Q: The target is bacterial 5-hydroxyisourate hydrolase: MDNHSSPITTHVLDTARGRPAAGIPVSLHLHSDGSWQELARGITNQDGKITDLLRESKLRPGRYRLTFETEIYLAQSGKPFFPEVEIVFEIHDPAQHYHVPGS

The starting design is a 65-residue minibinder: QLYHFAPKSSEVIKDKDGNYTGIVTLADPKNENQPEQTMSIKAKSEEEAKQAVKQLLIIVELPAQ

In silico complex, binder last:
Amino acid sequence: MDNHSSPITTHVLDTARGRPAAGIPVSLHLHSDGSWQELARGITNQDGKITDLLRESKLRPGRYRLTFETEIYLAQSGKPFFPEVEIVFEIHDPAQHYHVPGS
Amino acid sequence: QLYHFAPKSSEVIKDKDGNYTGIVTLADPKNENQPEQTMSIKAKSEEEAKQAVKQLLIIVELPAQ
């Protein structure tokens, strides 16, 4: 069991106030056959970090989505229009066959 | 083994439905060979999209590809 690491981590900073953005819920999904399957969720700590989001040691190849639920954090004096930020990224199979230029 | 994906550049576009999307290119400045990633945020105005991207600096650490 890998209690101290995750193959994906995130760090959120509040640049307007010059401090970590603590208390932001974050979820991770994997794209599977036209839909998104939730793999994990966590909340940024006092340092604005999530370092143990997945209990697994490796990400298998696929298309992933991180969703940051920023509405409450950003709405310090009102409700923002944009309730979340999404980052979509891909993890590739290292054995993937393709032409390697320059090698 | 982990690469730090941090904001490199951003733009805001307006789609056909009149919504604004902030698109932020994320890259690891220490490893130019790592493929870039994108971050998107939907907002009701260009100014809101720009402000959201500027207020929260989001760094994602991923395994080497």
């Amino acid at each position: 069991m890998d209690n101290h690491s995750s193959p994906i981590t995130t760090h959120v900073l509040d640049t307007a106030r010059g401090r970590p953005a603590a208390g932001i819920p974050v979820s991770l999904h994997l794209h599977s056959d036209g839909s998104w399957q939730e793999l994990a969720r966590g909340i940024t700590n006092q340092d604005g970090k999530i370092t143990d989001l997945l209990r697994e040691s490796k990400l298998r190849p696929g298309r992933y989505r991180l969703t940051f639920e920023t509405e409450i954090y950003l709405a310090q004096s009102g409700k923002p229009f944009f309730p979340e930020v999404e980052i979509v990224f891909e993890i590739h199979d290292p054995a993937q066959h393709y032409h390697v230029p320059g090698s | 083994q982990l690469y730090h994906f941090a904001p490199k550049s951003s733009e805001v576009i307006k789609d056909k439905d009149g919504n604004y999307t902030g698109i932020v290119t994320l890259a690891d400045p220490k490893n130019e060979n790592q493929p870039e990633q994108t971050m998107s945020i939907k907002a009701k105005s260009e100014e809101e999209a720009k402000q959201a991207v500027k207020q929260l600096l989001i760094i994602v650490e991923l395994p080497a590809q």

How does it sit on the target?

A: Its fourth strand pairs with the target strand running from Thr9 to Leu13, while its third makes a backbone hydrogen bond to target Glu86. Binder Leu56, Ile58, Val60 and Leu62 cover a largely hydrophobic surface that includes target Ile8, Val12, Leu66, Phe68 and Leu74. All structures and outcomes here are computed predictions, with no experimental test behind them.

Q: Call the best design so far the parent. Does a mutant with proline in place of Ser40 outperform it?

A: No, it is predicted to underperform. Ser40, on the third strand, makes that backbone bond to target Glu86. Proline lacks an amide hydrogen and suits strands poorly, which may explain why the mutant has no reliable placement.

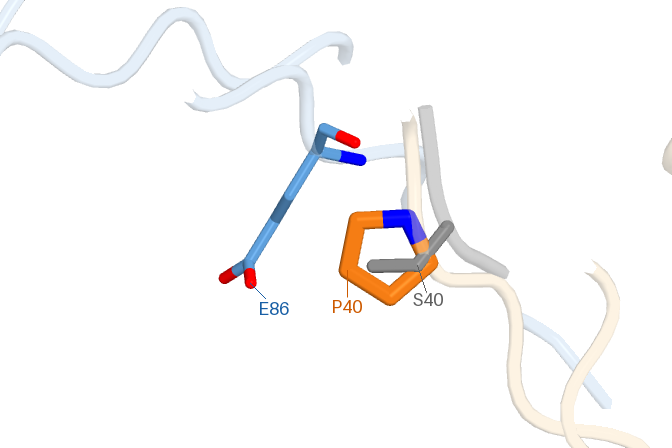
Proline (orange) in place of Ser40 (gray) is laid onto the parent's pose near target Glu86 (blue). The close-ups each come from a single predicted structure, whose polar contacts are dashed; the discussion ignores those that don't recur across predictions.

Q: Do lysine in place of Tyr3, leucine in place of Pro35 and leucine in place of Ala43 together weaken the hold?

A: No, the predicted hold is firmer, and this becomes the parent. Loop residue 43 trades target Phe82 for Pro83, third-strand Leu35 grazes target Glu90, and first-strand position 3 still has no lasting contact. No one substitution can be given the credit.

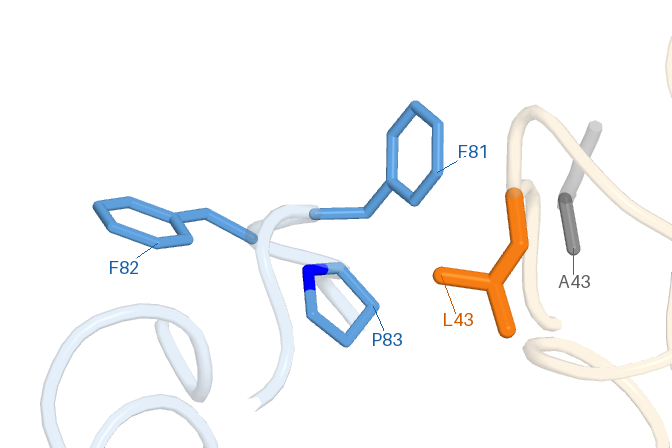
Leucine in place of Ala43 is shown with target Phe81, Phe82 and Pro83.

Q: Glycine in place of Glu48: gain, loss or wash?

A: A predicted loss. In the parent, Glu48 sits on the helix against target Lys79 and Phe81, while the mutant's placement is uncertain. Glycine removes that side chain and may also loosen the helix.

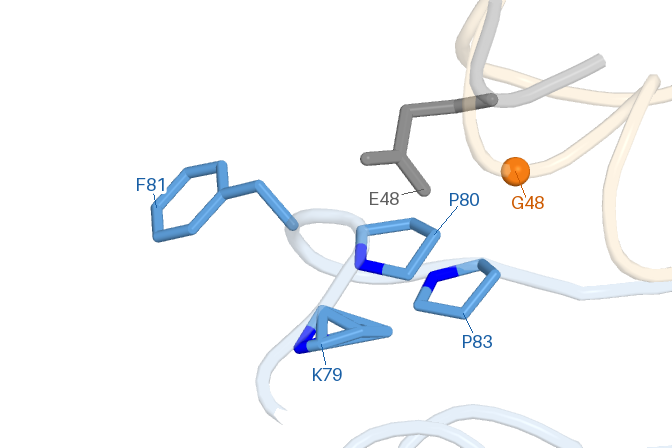
Glycine in place of Glu48 is shown with target Lys79 and Phe81.

Q: What would you anticipate from valine in place of Ile59?

A: A steep decline in predicted binding. Fourth-strand Ile59 bonds through its backbone to target Thr10 and His11. Valine could make the same bonds, so the contacts don't explain why the mutant finds no convincing fit.

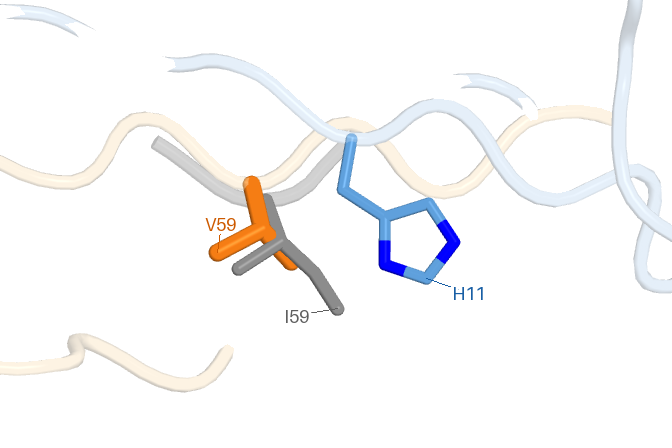
Valine in place of Ile59 appears beside target His11.

Q: Is tyrosine in place of Ile59 a gain-of-affinity substitution?

A: Yes, predicted affinity improves, and the tyrosine is carried forward. It keeps both backbone bonds and adds packing against target His11 and Leu13, probably because its ring reaches further. The third strand also rearranges: binder Thr38 pairs with target Glu86, and binder Leu35 and Gln37 gain target Ile87 and Val85, respectively, while binder Gln37, Met39 and Ile41 give up some earlier packing.

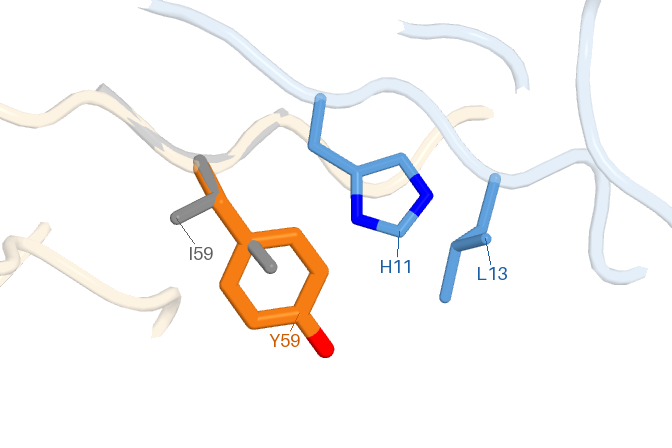
Tyrosine in place of Ile59 appears with target His11 and Leu13.

Q: How do you rate glutamate in place of Gln55?

A: Very harmful to binding, by prediction. Gln55, at the helix's end, bonds through its backbone to target Thr15 and rests against target Ala16 and Leu74. The mutant has no dependable pose, perhaps because a charge is costly beside those nonpolar groups.

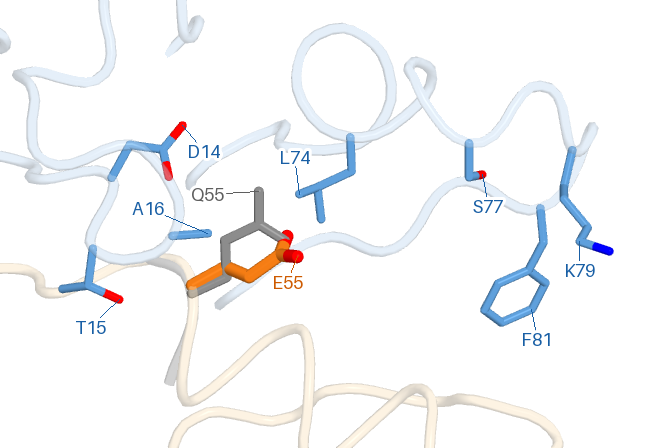
Glutamate in place of Gln55 is drawn with target Asp14, Thr15, Ala16 and Leu74.

Q: Does the mutant with asparagine in place of Met39 beat the parent?

A: No, it is expected to bind far worse. Third-strand Met39 lies against target Pro83 and Val85, whereas asparagine only brushes target Phe82, and binder Leu35 and Gln37 lose target Ile87. New contacts form nearby, but a short polar side chain seems ill suited to this greasy patch.

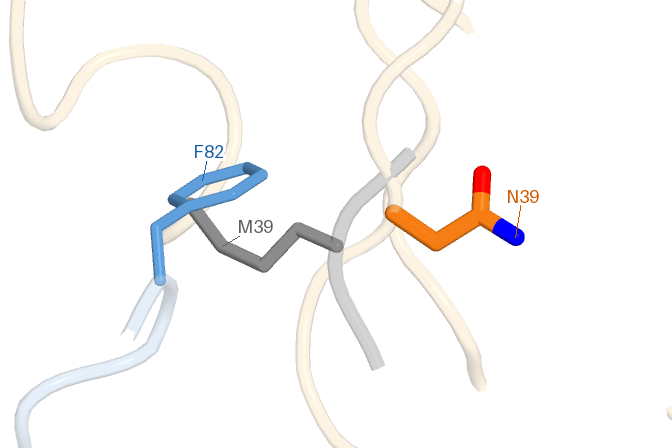
Asparagine in place of Met39 is shown near target Phe82, with the parent overlaid on the new pose.

Q: Is the hold reduced by lysine in place of Glu36, phenylalanine in place of Leu43 and arginine in place of Ile58?

A: Yes, the modelled hold drops sharply, with no clear docking position. In the parent, Glu36 skims target residues 86 to 88, Leu43 now meets target Phe81, and Ile58 nestles among target Val12, Phe68 and Val85. Burying arginine there is a plausible culprit, though this mutant doesn't isolate it.

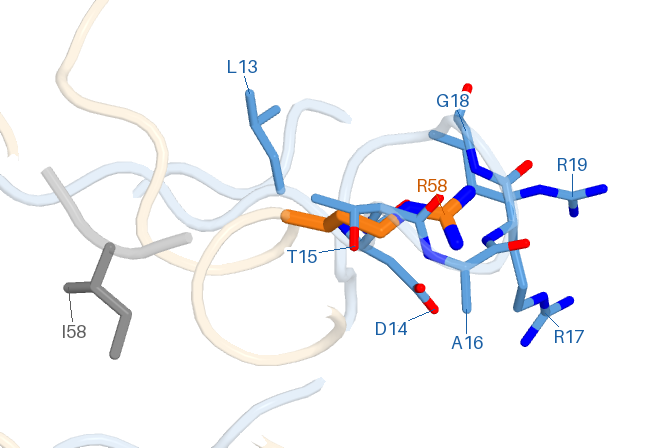
Arginine in place of Ile58 is laid onto the parent's pose, with target Leu13 through Arg19.

Q: Is glutamate in place of Ile58, alone, a gain, loss or wash?

A: A large predicted loss, leaving the binder's position unresolved. Target Val12, Phe68 and Val85 suit a hydrocarbon side chain and probably offer a carboxylate nothing to replace the water it would shed.

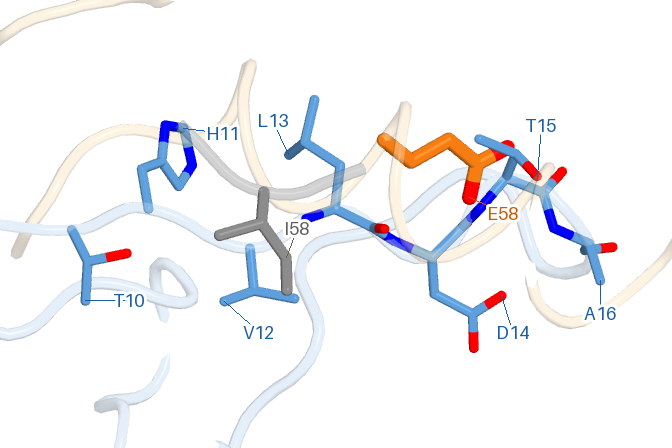
Glutamate in place of Ile58 is laid onto the parent's pose, with target Thr10 through Ala16.

Q: What would you expect from methionine in place of Ile58?

A: A severe decline in computed binding, again without a trustworthy pose. Methionine is nonpolar but longer and more flexible, so the patch around target Phe68 may need isoleucine's branched shape as well as its hydrophobicity.

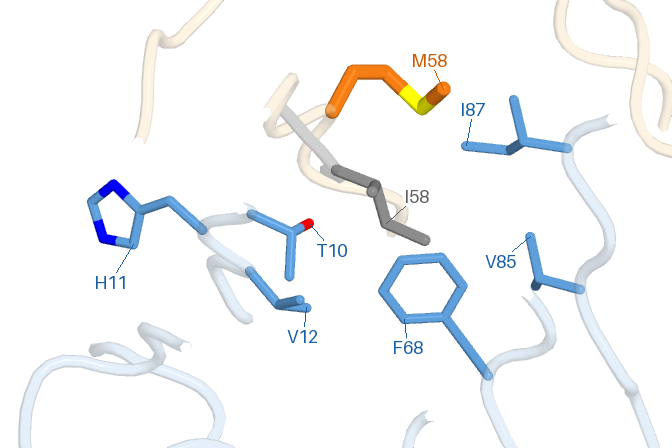
Methionine in place of Ile58 is laid onto the parent's pose near target Val12, Phe68 and Val85.

Q: Does tyrosine in place of Glu36 raise affinity?

A: No, predicted affinity falls a long way. Third-strand Glu36 has only glancing contact with target Glu86, Ile87 and Val88, yet the mutant cannot be placed reliably. Such light contacts don't account for the result.

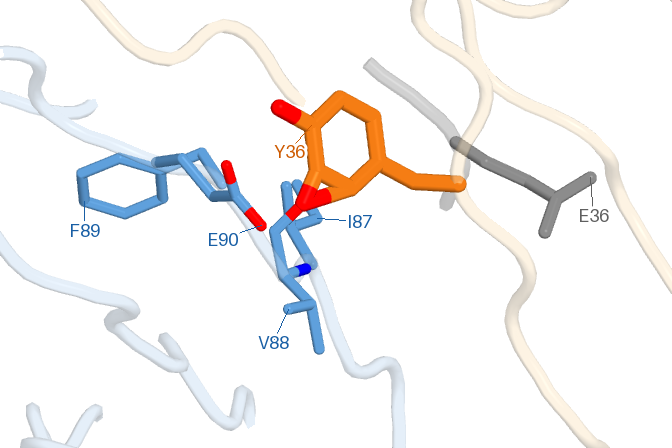
Tyrosine in place of Glu36 appears with target Ile87 through Glu90.

Q: How would you rate proline in place of Ile58?

A: Most likely very harmful, with no settled complex predicted. Proline probably cannot fill isoleucine's space against target Val12, Phe68 and Val85, and may distort the fourth strand between its backbone bonds to the target.

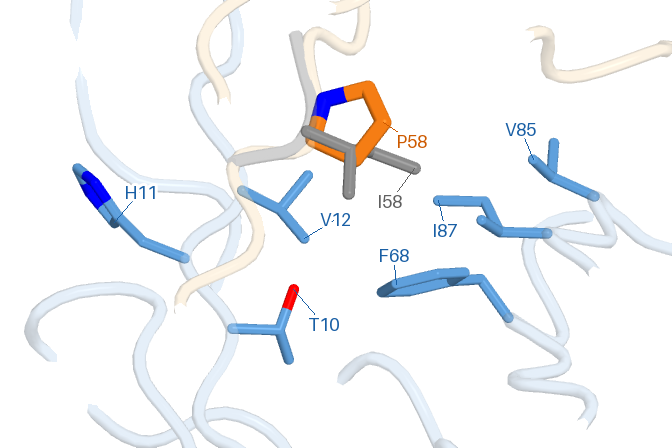
Proline in place of Ile58 is drawn with target Val12, Phe68 and Val85.

Q: Do asparagine in place of Thr38, serine in place of Glu61 and valine in place of Gln65 improve on the parent?

A: No, the mutant is predicted to fall far short. Binder Thr38 pairs with target Glu86, fourth-strand Glu61 bonds to target Thr9 through both backbone and side chain, and the binder's terminal Gln65 touches target Ile91. With no credible pose and the changes made together, the blame can't be assigned.

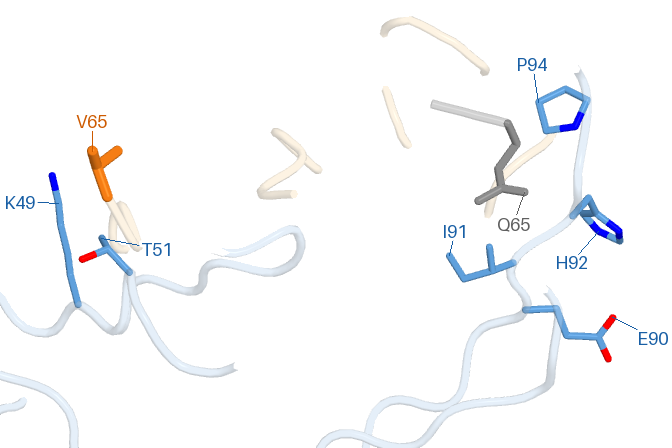
Valine in place of Gln65 is laid onto the parent's pose near target Ile91 and His92.

Q: Do phenylalanine in place of Gln55, tyrosine in place of Ile58 and methionine in place of Gln65 loosen the hold?

A: Yes, the computed hold is much weaker, and the docking is uncertain. The original residues meet target Ala16, Phe68 and Ile91, respectively. The rings may crowd the interface, but their effects aren't separated from each other or from methionine's.

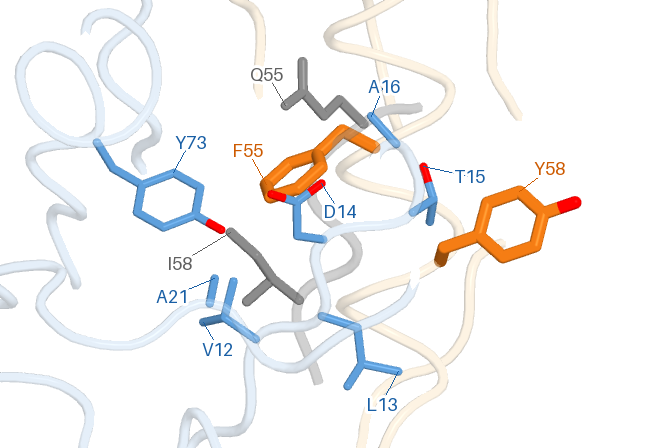
Phenylalanine in place of Gln55 and tyrosine in place of Ile58 are laid onto the parent's pose, with target Val12, Ala16 and Tyr73.

Q: Lysine in place of Leu2: gain, loss or wash?

A: A large predicted gain, making this the parent. First-strand Leu2 only grazes target Ser6 and Pro7. Lysine hydrogen-bonds to that serine's backbone and packs against the proline, plausibly because it pairs a donor tip with a long nonpolar stem. Elsewhere, binder Met39 and Leu56 gain target Phe82, and binder Lys42 forms a backbone bond with target Phe81.

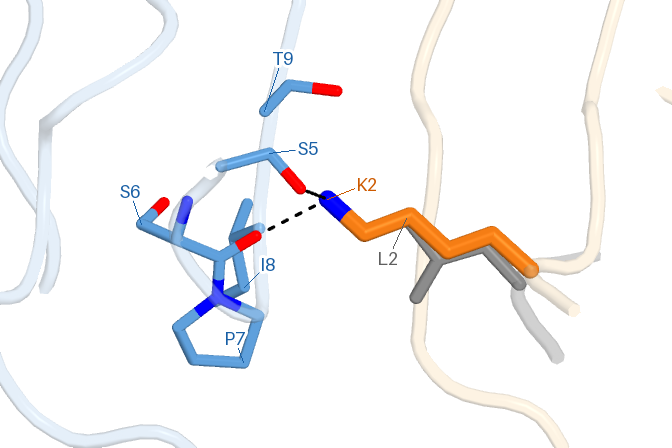
Lysine in place of Leu2 is shown with target Ser6 and Pro7.

Q: What do you anticipate from isoleucine in place of Gln37, isoleucine in place of Leu56 and proline in place of Leu57?

A: A major decline in predicted binding, in a different pose. Binder residue 37 now occupies the patch of target Val12, Phe68 and Val85, while binder residues 56 and 57 move over to target Phe89. Leu57's backbone bond to target Leu13 is gone. Proline may break the strand pairing, though it isn't tested alone.

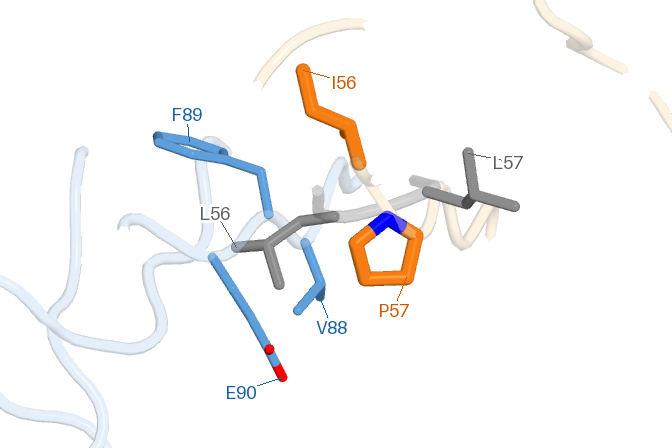
Isoleucine in place of Leu56 and proline in place of Leu57 appear near target Val88 and Phe89, with the parent overlaid.

Q: Does tyrosine in place of Val60 increase affinity?

A: No, modelled affinity is much lower. Fourth-strand Val60 sits against target Leu66, on the same face of its strand as Ile58. The mutant has no well-defined placement, suggesting too little room for a ring on this face.

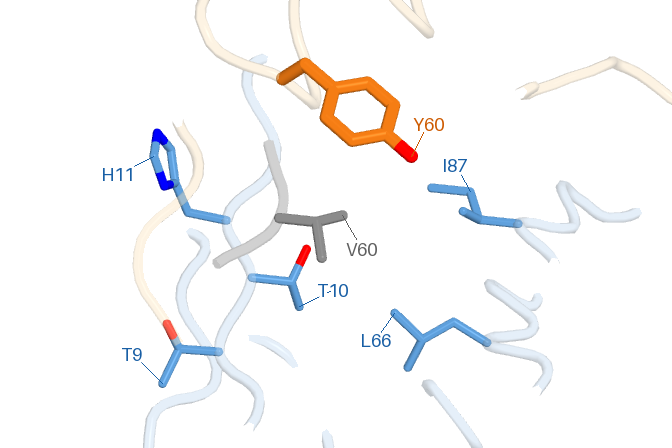
Tyrosine in place of Val60 is laid onto the parent's pose near target Leu66 and Ile87.

Q: What is your rating for tryptophan in place of Lys42?

A: Strongly harmful, according to the prediction. Loop residue Lys42 bonds to the backbone of target Phe81 and leans on target Pro83, whereas tryptophan keeps no stable contact. The binder shifts, perhaps to accommodate the bulk, and its Lys2 and Leu56 lose their links to target Ser6 and Phe82.

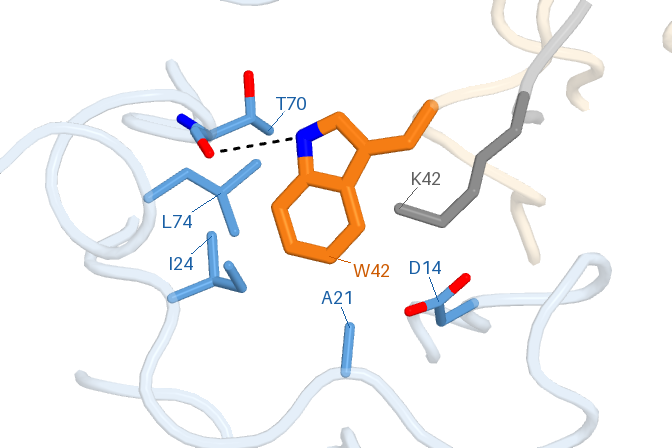
Tryptophan in place of Lys42 is shown with target Asp14, Thr70 and Leu74, with the parent overlaid.

Q: Does the mutant with arginine in place of Thr38 outperform the parent?

A: No, it is predicted to do far worse, with no secure pose. Thr38 bonds to target Glu86 through its backbone, as arginine also could, so the contacts leave this unexplained. Threonine's preference for strands may matter.

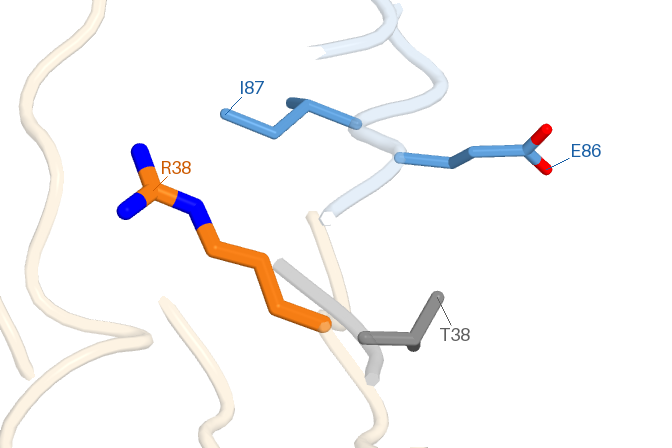
Arginine in place of Thr38 appears with target Glu86 and Ile87.

Q: Which design comes out best overall?

A: The one carrying Lys2, Lys3, Leu35, Leu43 and Tyr59: QKKHFAPKSSEVIKDKDGNYTGIVTLADPKNENQLEQTMSIKLKSEEEAKQAVKQLLIYVELPAQ

It is predicted to bind far better than the starting design, and its interface is modelled with confidence.

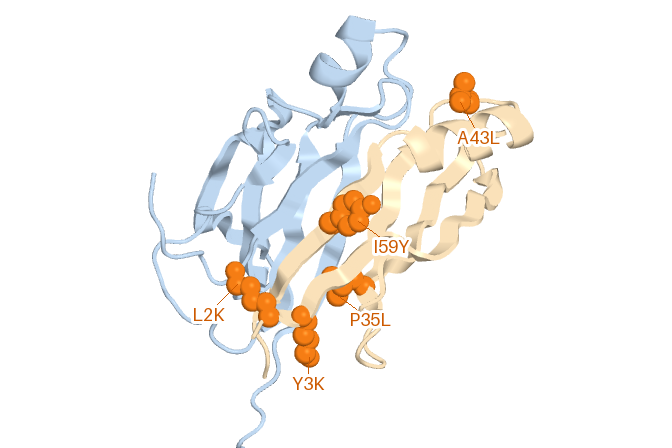
The final complex shows the target in pale blue and the binder in pale orange, with substituted side chains as orange spheres.

Q: What does this target want from a binder?

A: The predictions favor backbone pairing along two edges: binder residues 55, 57, 59 and 61 with the target stretch from Thr9 to Thr15, and binder Thr38 and Lys42 with target Glu86 and Phe81. Between them, they favor well-fitted nonpolar side chains at binder Met39, Leu56, Ile58 and Val60, with Ile58 tolerating none of the replacements tried. The clearest gains come from an aromatic ring at binder position 59, over target His11 and Leu13, and a long hydrogen-bond donor at position 2, reaching target Ser6.

On the binder, they disfavor proline at 40 or 58, glycine at 48, negative charge at 55 or 58, a short polar residue at 39, a smaller one at 59, and bulky rings at 42 or 60. They also favor keeping Glu36 and Thr38, which appear to matter more than their contacts suggest.